Nanobody design against a HIT family protein

Target, a HIT family protein from the Terrabacteria group: MAIVFLNKYPSLYGYVLVCPKEHREMVTGDFSPDEYLALQRVVYQIGEAVRKSVPAERVYILSLGSQQGNKHVHWHIAPLPPGVPFEDQQLAALSVNNGILDLSDEEMAAMADQIRANIEGL

Starting nanobody, numbered sequentially along the chain: QVQLVESGGGLVQAGGSLRLSCAASGFKNIGLAMYWYRQAPGKEREWVAAIDYSEIIKEYADSVKGRFTISRDNAKNTVYLQMNSLKPEDTAVYYCYVSDFDDYWGQGTQVTVSA

Here is the predicted structure of the unmutated complex.
Amino acid sequence: MAIVFLNKYPSLYGYVLVCPKEHREMVTGDFSPDEYLALQRVVYQIGEAVRKSVPAERVYILSLGSQQGNKHVHWHIAPLPPGVPFEDQQLAALSVNNGILDLSDEEMAAMADQIRANIEGL
Amino acid sequence: QVQLVESGGGLVQAGGSLRLSCAASGFKNIGLAMYWYRQAPGKEREWVAAIDYSEIIKEYADSVKGRFTISRDNAKNTVYLQMNSLKPEDTAVYYCYVSDFDDYWGQGTQVTVSA
């Protein structure tokens, strides 16, 4: 039903994307209520796994989309670490203008494994 | 039984060092992020440091950055806080914290830094 993967260009550690397997372009217009709620259960399960796996004061969950670039809908699950001043939180914290984290392929794989291991705790 | 047990607190003179330990047991999930918080008398509990399981992510509050180092020994399921260049302002009860299905706090260990 959904594909889950680490953001290749993350601005925050543990930043995950959740995508429906079937192509959808509009939230919520391209979903039935039951389809939407089933997907949101997956988003919840992944959000909890991320929250437990990386230092996080809170987790941002959002779906944006635009007519530019990839139109396939996806959900961002972005953990905000503790200690970020309020003016740098929310959308400011998600911006690639803050820089992209320099994680090796091995570090990305280890992080993905830890998040995956914590999904079954739901 | 989920348990977090802190140790290593004590009385130390300003400029000195202490190493705190937090032994974790009974958690259903492995690979959880672990945190240090502290609470000074009459103040709110504040975050100090955090670490992920693989030690890829180590985060520090600005007030301790450069002086404190967080680490962990996953074989012992224990997290450490090496506190150097201690100041009287670091005087507090230090708590270990883990979030799994619930929030778990240790009982705390007192650190007192004399002038």

All structures and binding effects here came from computation, not from measurement.

Candidate 1. Predicted affinity after Ala33 to Gly and Phe101 to Tyr stood far below that of the running best, the starting design. Ala33, in CDR1, had made a backbone-to-backbone hydrogen bond with target Lys52 and rested against target Val54 and Pro55. Phe101, in CDR3, had only grazed Lys52. No reliable binding arrangement emerged. Glycine removes the methyl group and loosens the backbone, a plausible cost, though the two replacements could not be separated.

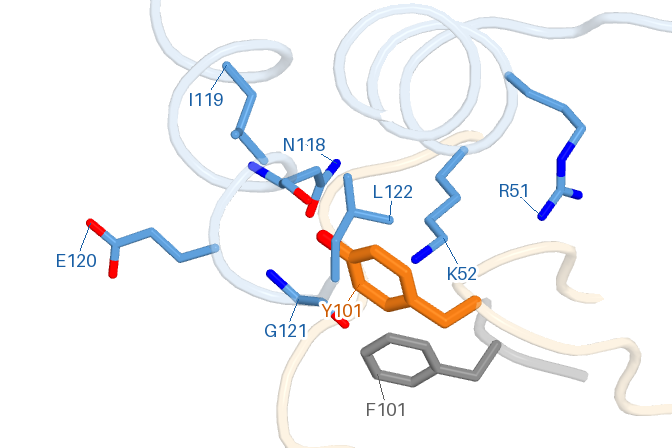
Phe101 to Tyr on the earlier pose, with the old side chain gray, the new one orange, and target residues including Arg51 and Lys52 blue. Throughout, dashed lines are the polar contacts of just the one model drawn; the text goes by what most predictions agree on, which may be fewer bonds.

Candidate 2. If tested, Ala33 to Trp with Ser99 to Lys would be expected to come out far behind the running best. The variant could not be placed with confidence. Tryptophan was probably too large for the space beside target Val54 and Pro55. In CDR3, Ser99 had hydrogen-bonded to target Arg51, and lysine would bring a like charge toward that arginine.

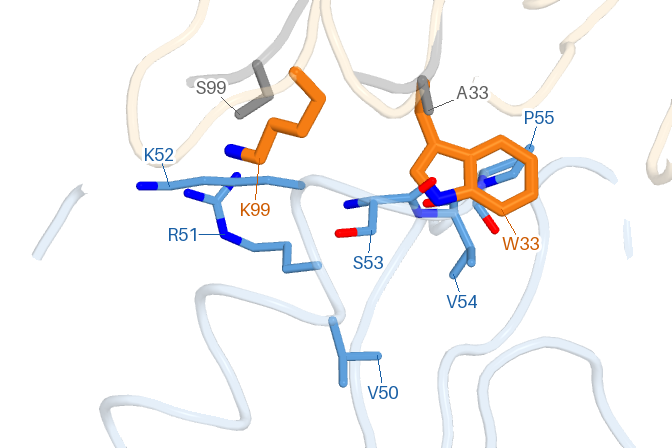
Ala33 to Trp and Ser99 to Lys on the earlier pose, with target Arg51, Lys52, Val54 and Pro55.

Candidate 3. The modelled interaction of the variant with Asp52 to Glu and Ile57 to Leu lost much strength against the running best. In CDR2, Asp52 had lightly touched target Ser53 and Pro55, while Ile57 had nestled among target Tyr13, Val54, Pro55 and Met111. No dependable pose remained. Leucine is just as hydrophobic but branches farther from the backbone, so shape may have mattered, as may the longer glutamate.

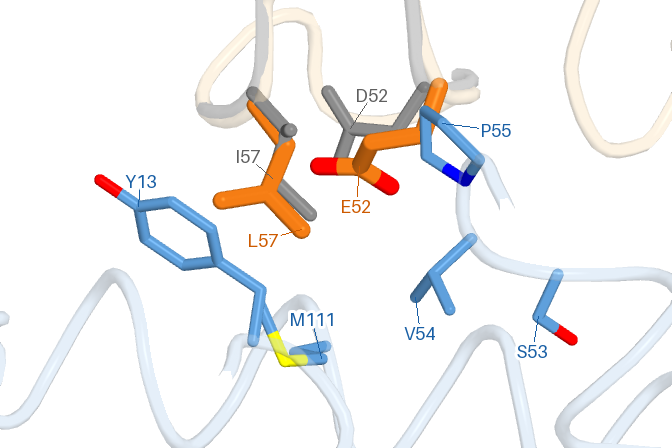
Ile57 to Leu and Asp52 to Glu on the earlier pose, with target Tyr13, Ser53, Pro55 and Met111.

Candidate 4. Against the target, the form with Tyr53 to Arg, Ser54 to Arg and Ile56 to Asp was predicted to perform far worse than the running best. These CDR2 residues had faced a target helix, with Tyr53 against Gln114, Ser54 brushing Ala110 and Gln114, and Ile56 against Glu107 and Met111. The variant's position was uncertain. Aspartate would put a negative charge beside Glu107 and give up nonpolar contact, one possible cause among the three.

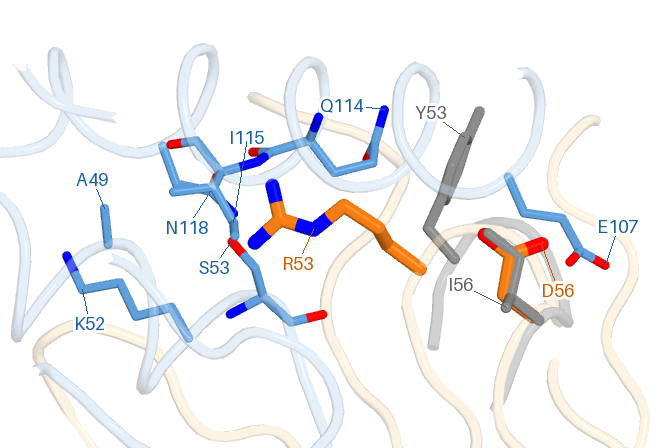
Ile56 to Asp and Tyr53 to Arg on the earlier pose, with target Glu107 and Gln114.

Candidate 5. Computed affinity after Gly31 to Lys and Ala33 to Ser stood above that of the running best, and both were kept. In CDR1, Gly31 had only skimmed target Ser53, Gln114 and Asn118. Lys31 lay along Gln114 and Ala117, and its backbone hydrogen-bonded to Asn118. Ser33 preserved the alanine's contacts and added hydrogen bonds to the backbone of target Ser53 and Val54, suggesting room for a small polar group. The gain came although binder Tyr53 lost its contact with Gln114.

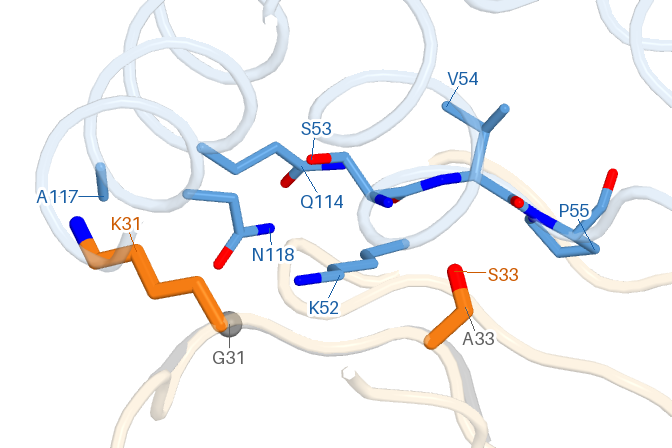
Ala33 to Ser and Gly31 to Lys, with target Ser53, Val54, Gln114, Ala117 and Asn118.

Candidate 6. In a test, Tyr35 to Trp with Ser54 to Arg should, by prediction, fall behind the running best. Tyr35 had lain against target Pro55 and Pro82 and hydrogen-bonded to the backbone of target Ala56. Ser54 by now hydrogen-bonded to target Gln114 through both backbone and side chain. The variant bound differently in the model: Trp35 met target Ile3, Phe5, Cys19, Lys21 and His72, while Arg54 touched target Met108 and formed a salt bridge with Asp105. These contacts apparently did not make up for those abandoned.

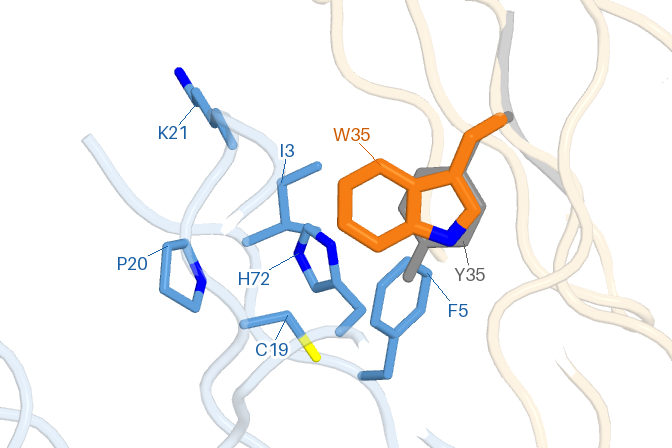
Tyr35 to Trp, with the old binder laid onto the new pose, beside target Ile3, Phe5, Cys19, Lys21 and His72.

Candidate 7. With Lys28 to Thr and Lys31 to Tyr, the predicted interaction lost a great deal of strength against the running best. Lys28, in CDR1, had made no lasting target contact, whereas Lys31 had engaged target Gln114, Ala117 and Asn118. No convincing complex formed. A rigid ring may fit that helix less well than a flexible lysine, although the threonine could also have contributed.

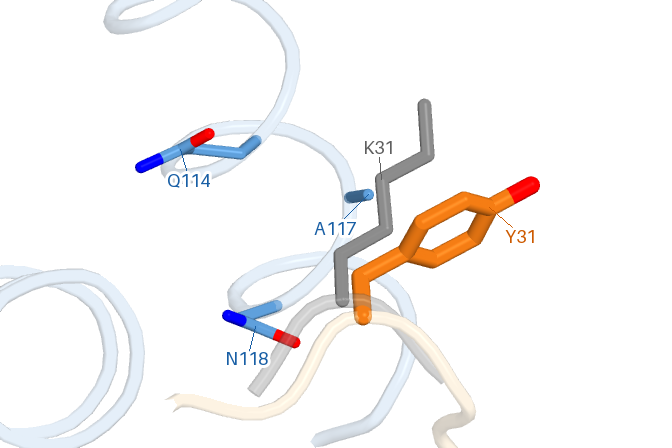
Lys31 to Tyr on the earlier pose, with target Gln114, Ala117 and Asn118.

Candidate 8. The form with Glu55 to Ser, Ile57 to Val and Phe101 to Val performed better against the target than the running best in the calculation, and all three were carried forward. Binder position 55 had no stable contact before or after, and position 101 still only grazed target Lys52. Val57 retained target Tyr13 and Pro55 but gave up Val54 and Met111, while binder Glu59 newly reached target Pro81. Valine shares isoleucine's branching next to the backbone, which may explain why it was tolerated, but the contacts did not clearly account for the gain.

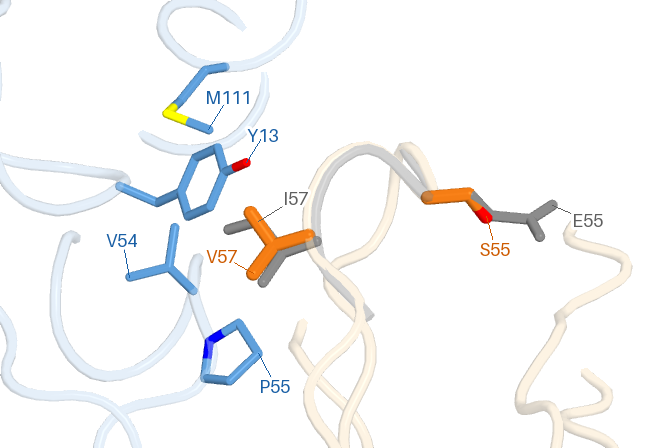
Ile57 to Val and Glu55 to Ser, with target Tyr13, Val54, Pro55 and Met111.

Candidate 9. Modelled affinity after Ile56 to Val and Ser99 to Trp stood far below that of the running best. Val56 still touched target Glu107 but no longer reached Met111. Trp99 leaned against target Arg51 without the hydrogen bond that serine had made. Either the shorter hydrophobic reach or the lost polar contact could have been responsible.

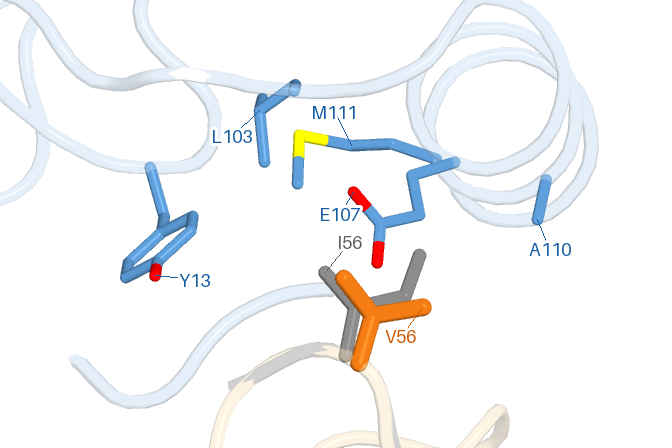
Ile56 to Val, with target Tyr13, Glu107 and Met111.

Candidate 10. If tested, Ile30 to Arg with Asp102 to Glu would be expected to come out ahead of the running best, and the pair was adopted. Ile30, in CDR1, had made only slight contact with target Asn118. Arg30 hydrogen-bonded to that residue's backbone, and binder Lys31 gained a salt bridge with target Asp113. These additions presumably outweighed the arginine's closeness to the like charge of target Lys52. Position 102, in CDR3, had no persistent contact in either form.

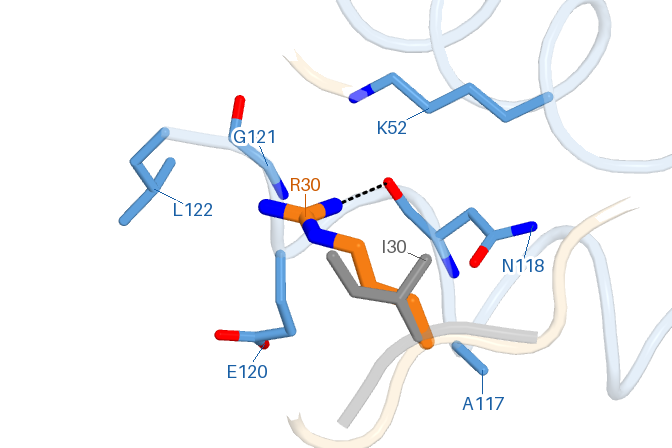
Ile30 to Arg, with target Lys52, Ala117 and Asn118.

Candidate 11. The computed interaction of the variant with Ala50 to Ile, Glu59 to Asp and Val101 to Glu weakened sharply against the running best. In CDR2, Ala50 had sat against target Pro55 and Glu59 against target Pro81, while Val101 had scarcely met target Lys52. No trustworthy pose was found. Isoleucine might crowd Pro55 and aspartate fall short of Pro81, and an acid near Lys52 evidently did not rescue the combination.

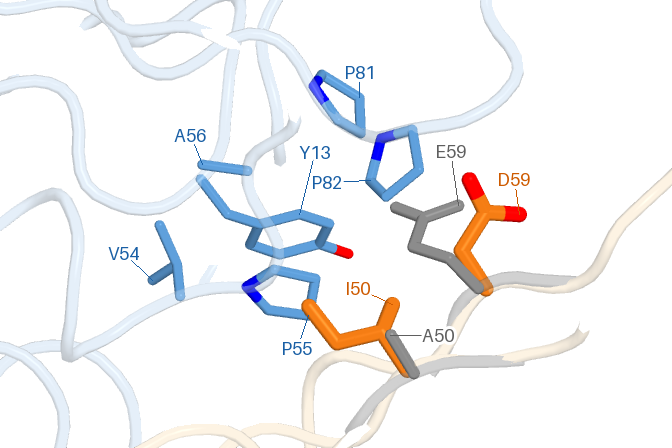
Ala50 to Ile and Glu59 to Asp on the earlier pose, with target Pro55 and Pro81.

Candidate 12. Against the target, the form with Ala50 to Leu and Glu59 to Met was predicted to perform far worse than the running best. The same contacts with target Pro55 and Pro81 were at stake, and again the binding arrangement was unresolved. Methionine has roughly glutamate's reach, so crowding at position 50 seemed the simpler explanation, though the lost charge could have mattered too.

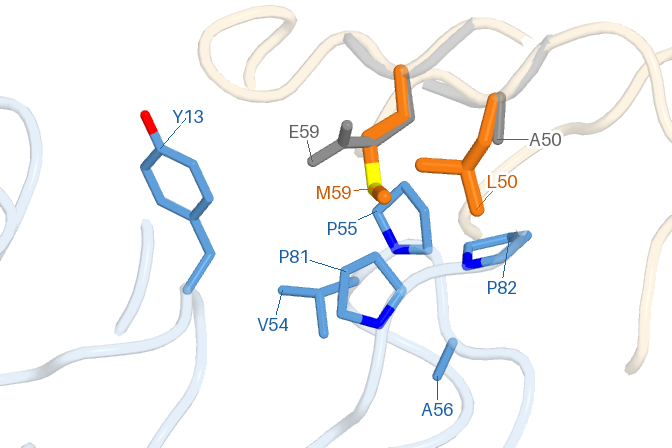
Glu59 to Met and Ala50 to Leu on the earlier pose, with target Pro55 and Pro81.

Candidate 13. Predicted affinity after Tyr35 to Leu, Ile51 to Thr and Ser54 to Asp stood far below that of the running best. The variant had no well-defined placement. Leucine offers neither Tyr35's flat ring for target Pro55 and Pro82 nor its hydroxyl for the Ala56 backbone. In CDR2, Ile51 had only brushed Pro55, but aspartate may have disturbed the hydrogen bonding between Ser54 and target Gln114.

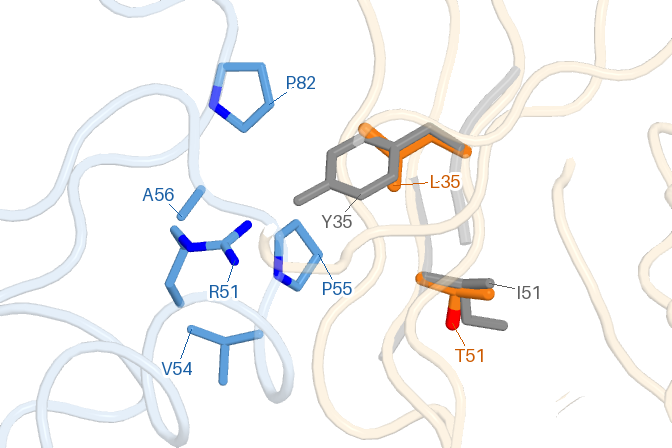
Tyr35 to Leu and Ile51 to Thr on the earlier pose, with target Pro55, Ala56 and Pro82.

Candidate 14. If tested, Asn29 to Tyr, Tyr35 to Leu and Ile56 to Asn together would be expected to trail the running best by a wide margin. Asn29, in CDR1, had just touched target Ala117, and Ile56 by this stage lay against target Tyr13 as well as Glu107 and Met111. No credible pose resulted. Besides the loss of Tyr35, a polar asparagine probably suited that largely hydrophobic patch poorly.

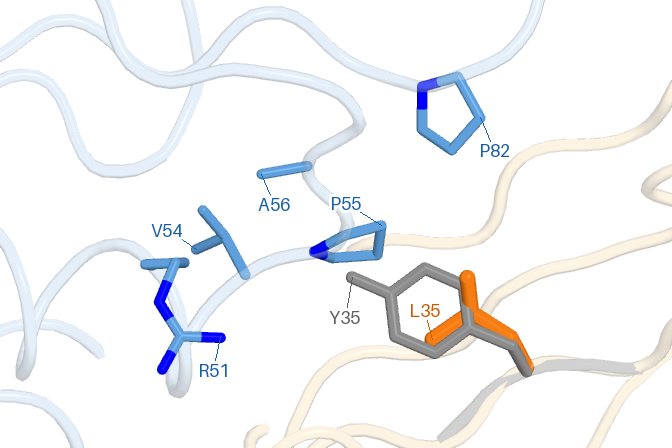
Tyr35 to Leu on the earlier pose, with target Pro55, Ala56 and Pro82.

Candidate 15. The modelled interaction of the variant with Tyr35 to Ser and Ser54 to Asp lost much strength against the running best. Its placement on the target was unsettled. Serine keeps a hydroxyl but is probably too short to reach the target Ala56 backbone or cover the prolines. Asp54 again displaced a hydrogen-bonding partner of target Gln114, so neither replacement could be blamed alone.

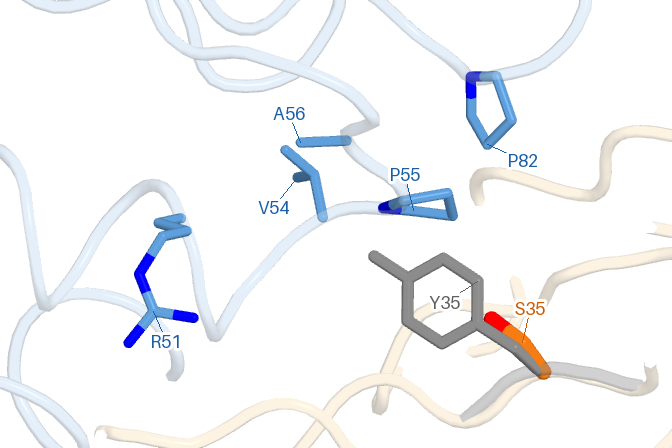
Tyr35 to Ser on the earlier pose, with target Pro55, Ala56 and Pro82.

Candidate 16. The form with Ala50 to Met and Asp100 to Tyr performed far worse against the target than the running best in the calculation. Asp100, in CDR3, had formed a salt bridge with target Lys52 and hydrogen-bonded through its backbone to target Arg51. No reliable complex was obtained. Tyrosine cannot make that salt bridge, and methionine, like the other large side chains at position 50, may have crowded target Pro55.

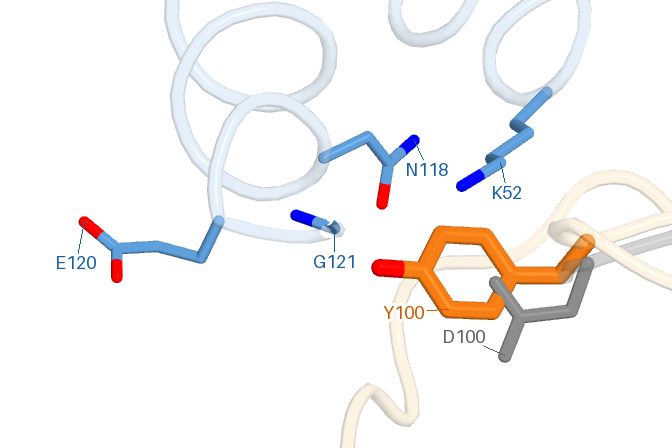
Asp100 to Tyr on the earlier pose, with target Lys52, Asn118 and Glu120.

The best design overall was candidate 10, which also carried the replacements from candidates 5 and 8. Its interface was modelled with confidence, and it was predicted to bind far better than the starting design.

Final nanobody: QVQLVESGGGLVQAGGSLRLSCAASGFKNRKLSMYWYRQAPGKEREWVAAIDYSSIVKEYADSVKGRFTISRDNAKNTVYLQMNSLKPEDTAVYYCYVSDVEDYWGQGTQVTVSA

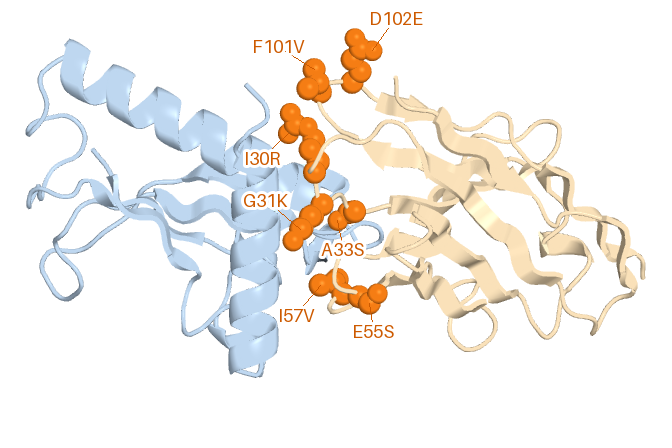
The whole final complex, with the target pale blue, the binder pale orange and the side chains that differ from the start as orange spheres.

Every candidate combined replacements, so the preferences at single positions remained inferences. Around the target's Val54 and Pro55 loop, the predictions favored a close fit: a small hydrogen-bonding serine at binder position 33, alanine at 50, and valine or isoleucine at 57. They favored tyrosine at 35, with its ring against target Pro55 and Pro82 and its hydroxyl toward Ala56. Framework Trp47 and Glu59 covered the neighboring target loop from Pro81 to Gly83.

Along the target helix running through Glu107 to Asn118, the predictions favored isoleucine at binder position 56 for Met111, Asp52 and Ser54 as hydrogen-bonding partners for Gln114, and long basic side chains at 30 and 31 for Asn118 and Asp113. Target Arg51 and Lys52 were best served by binder Ser99 and the acidic Asp100, with Leu32 resting against the lysine.

The predictions argued against bulk at binder positions 33, 50 and 99, glycine at 33, a ring at 31, leucine at 57, a charge at 54, shorter or polar side chains at 56, and the loss of Tyr35 or Asp100.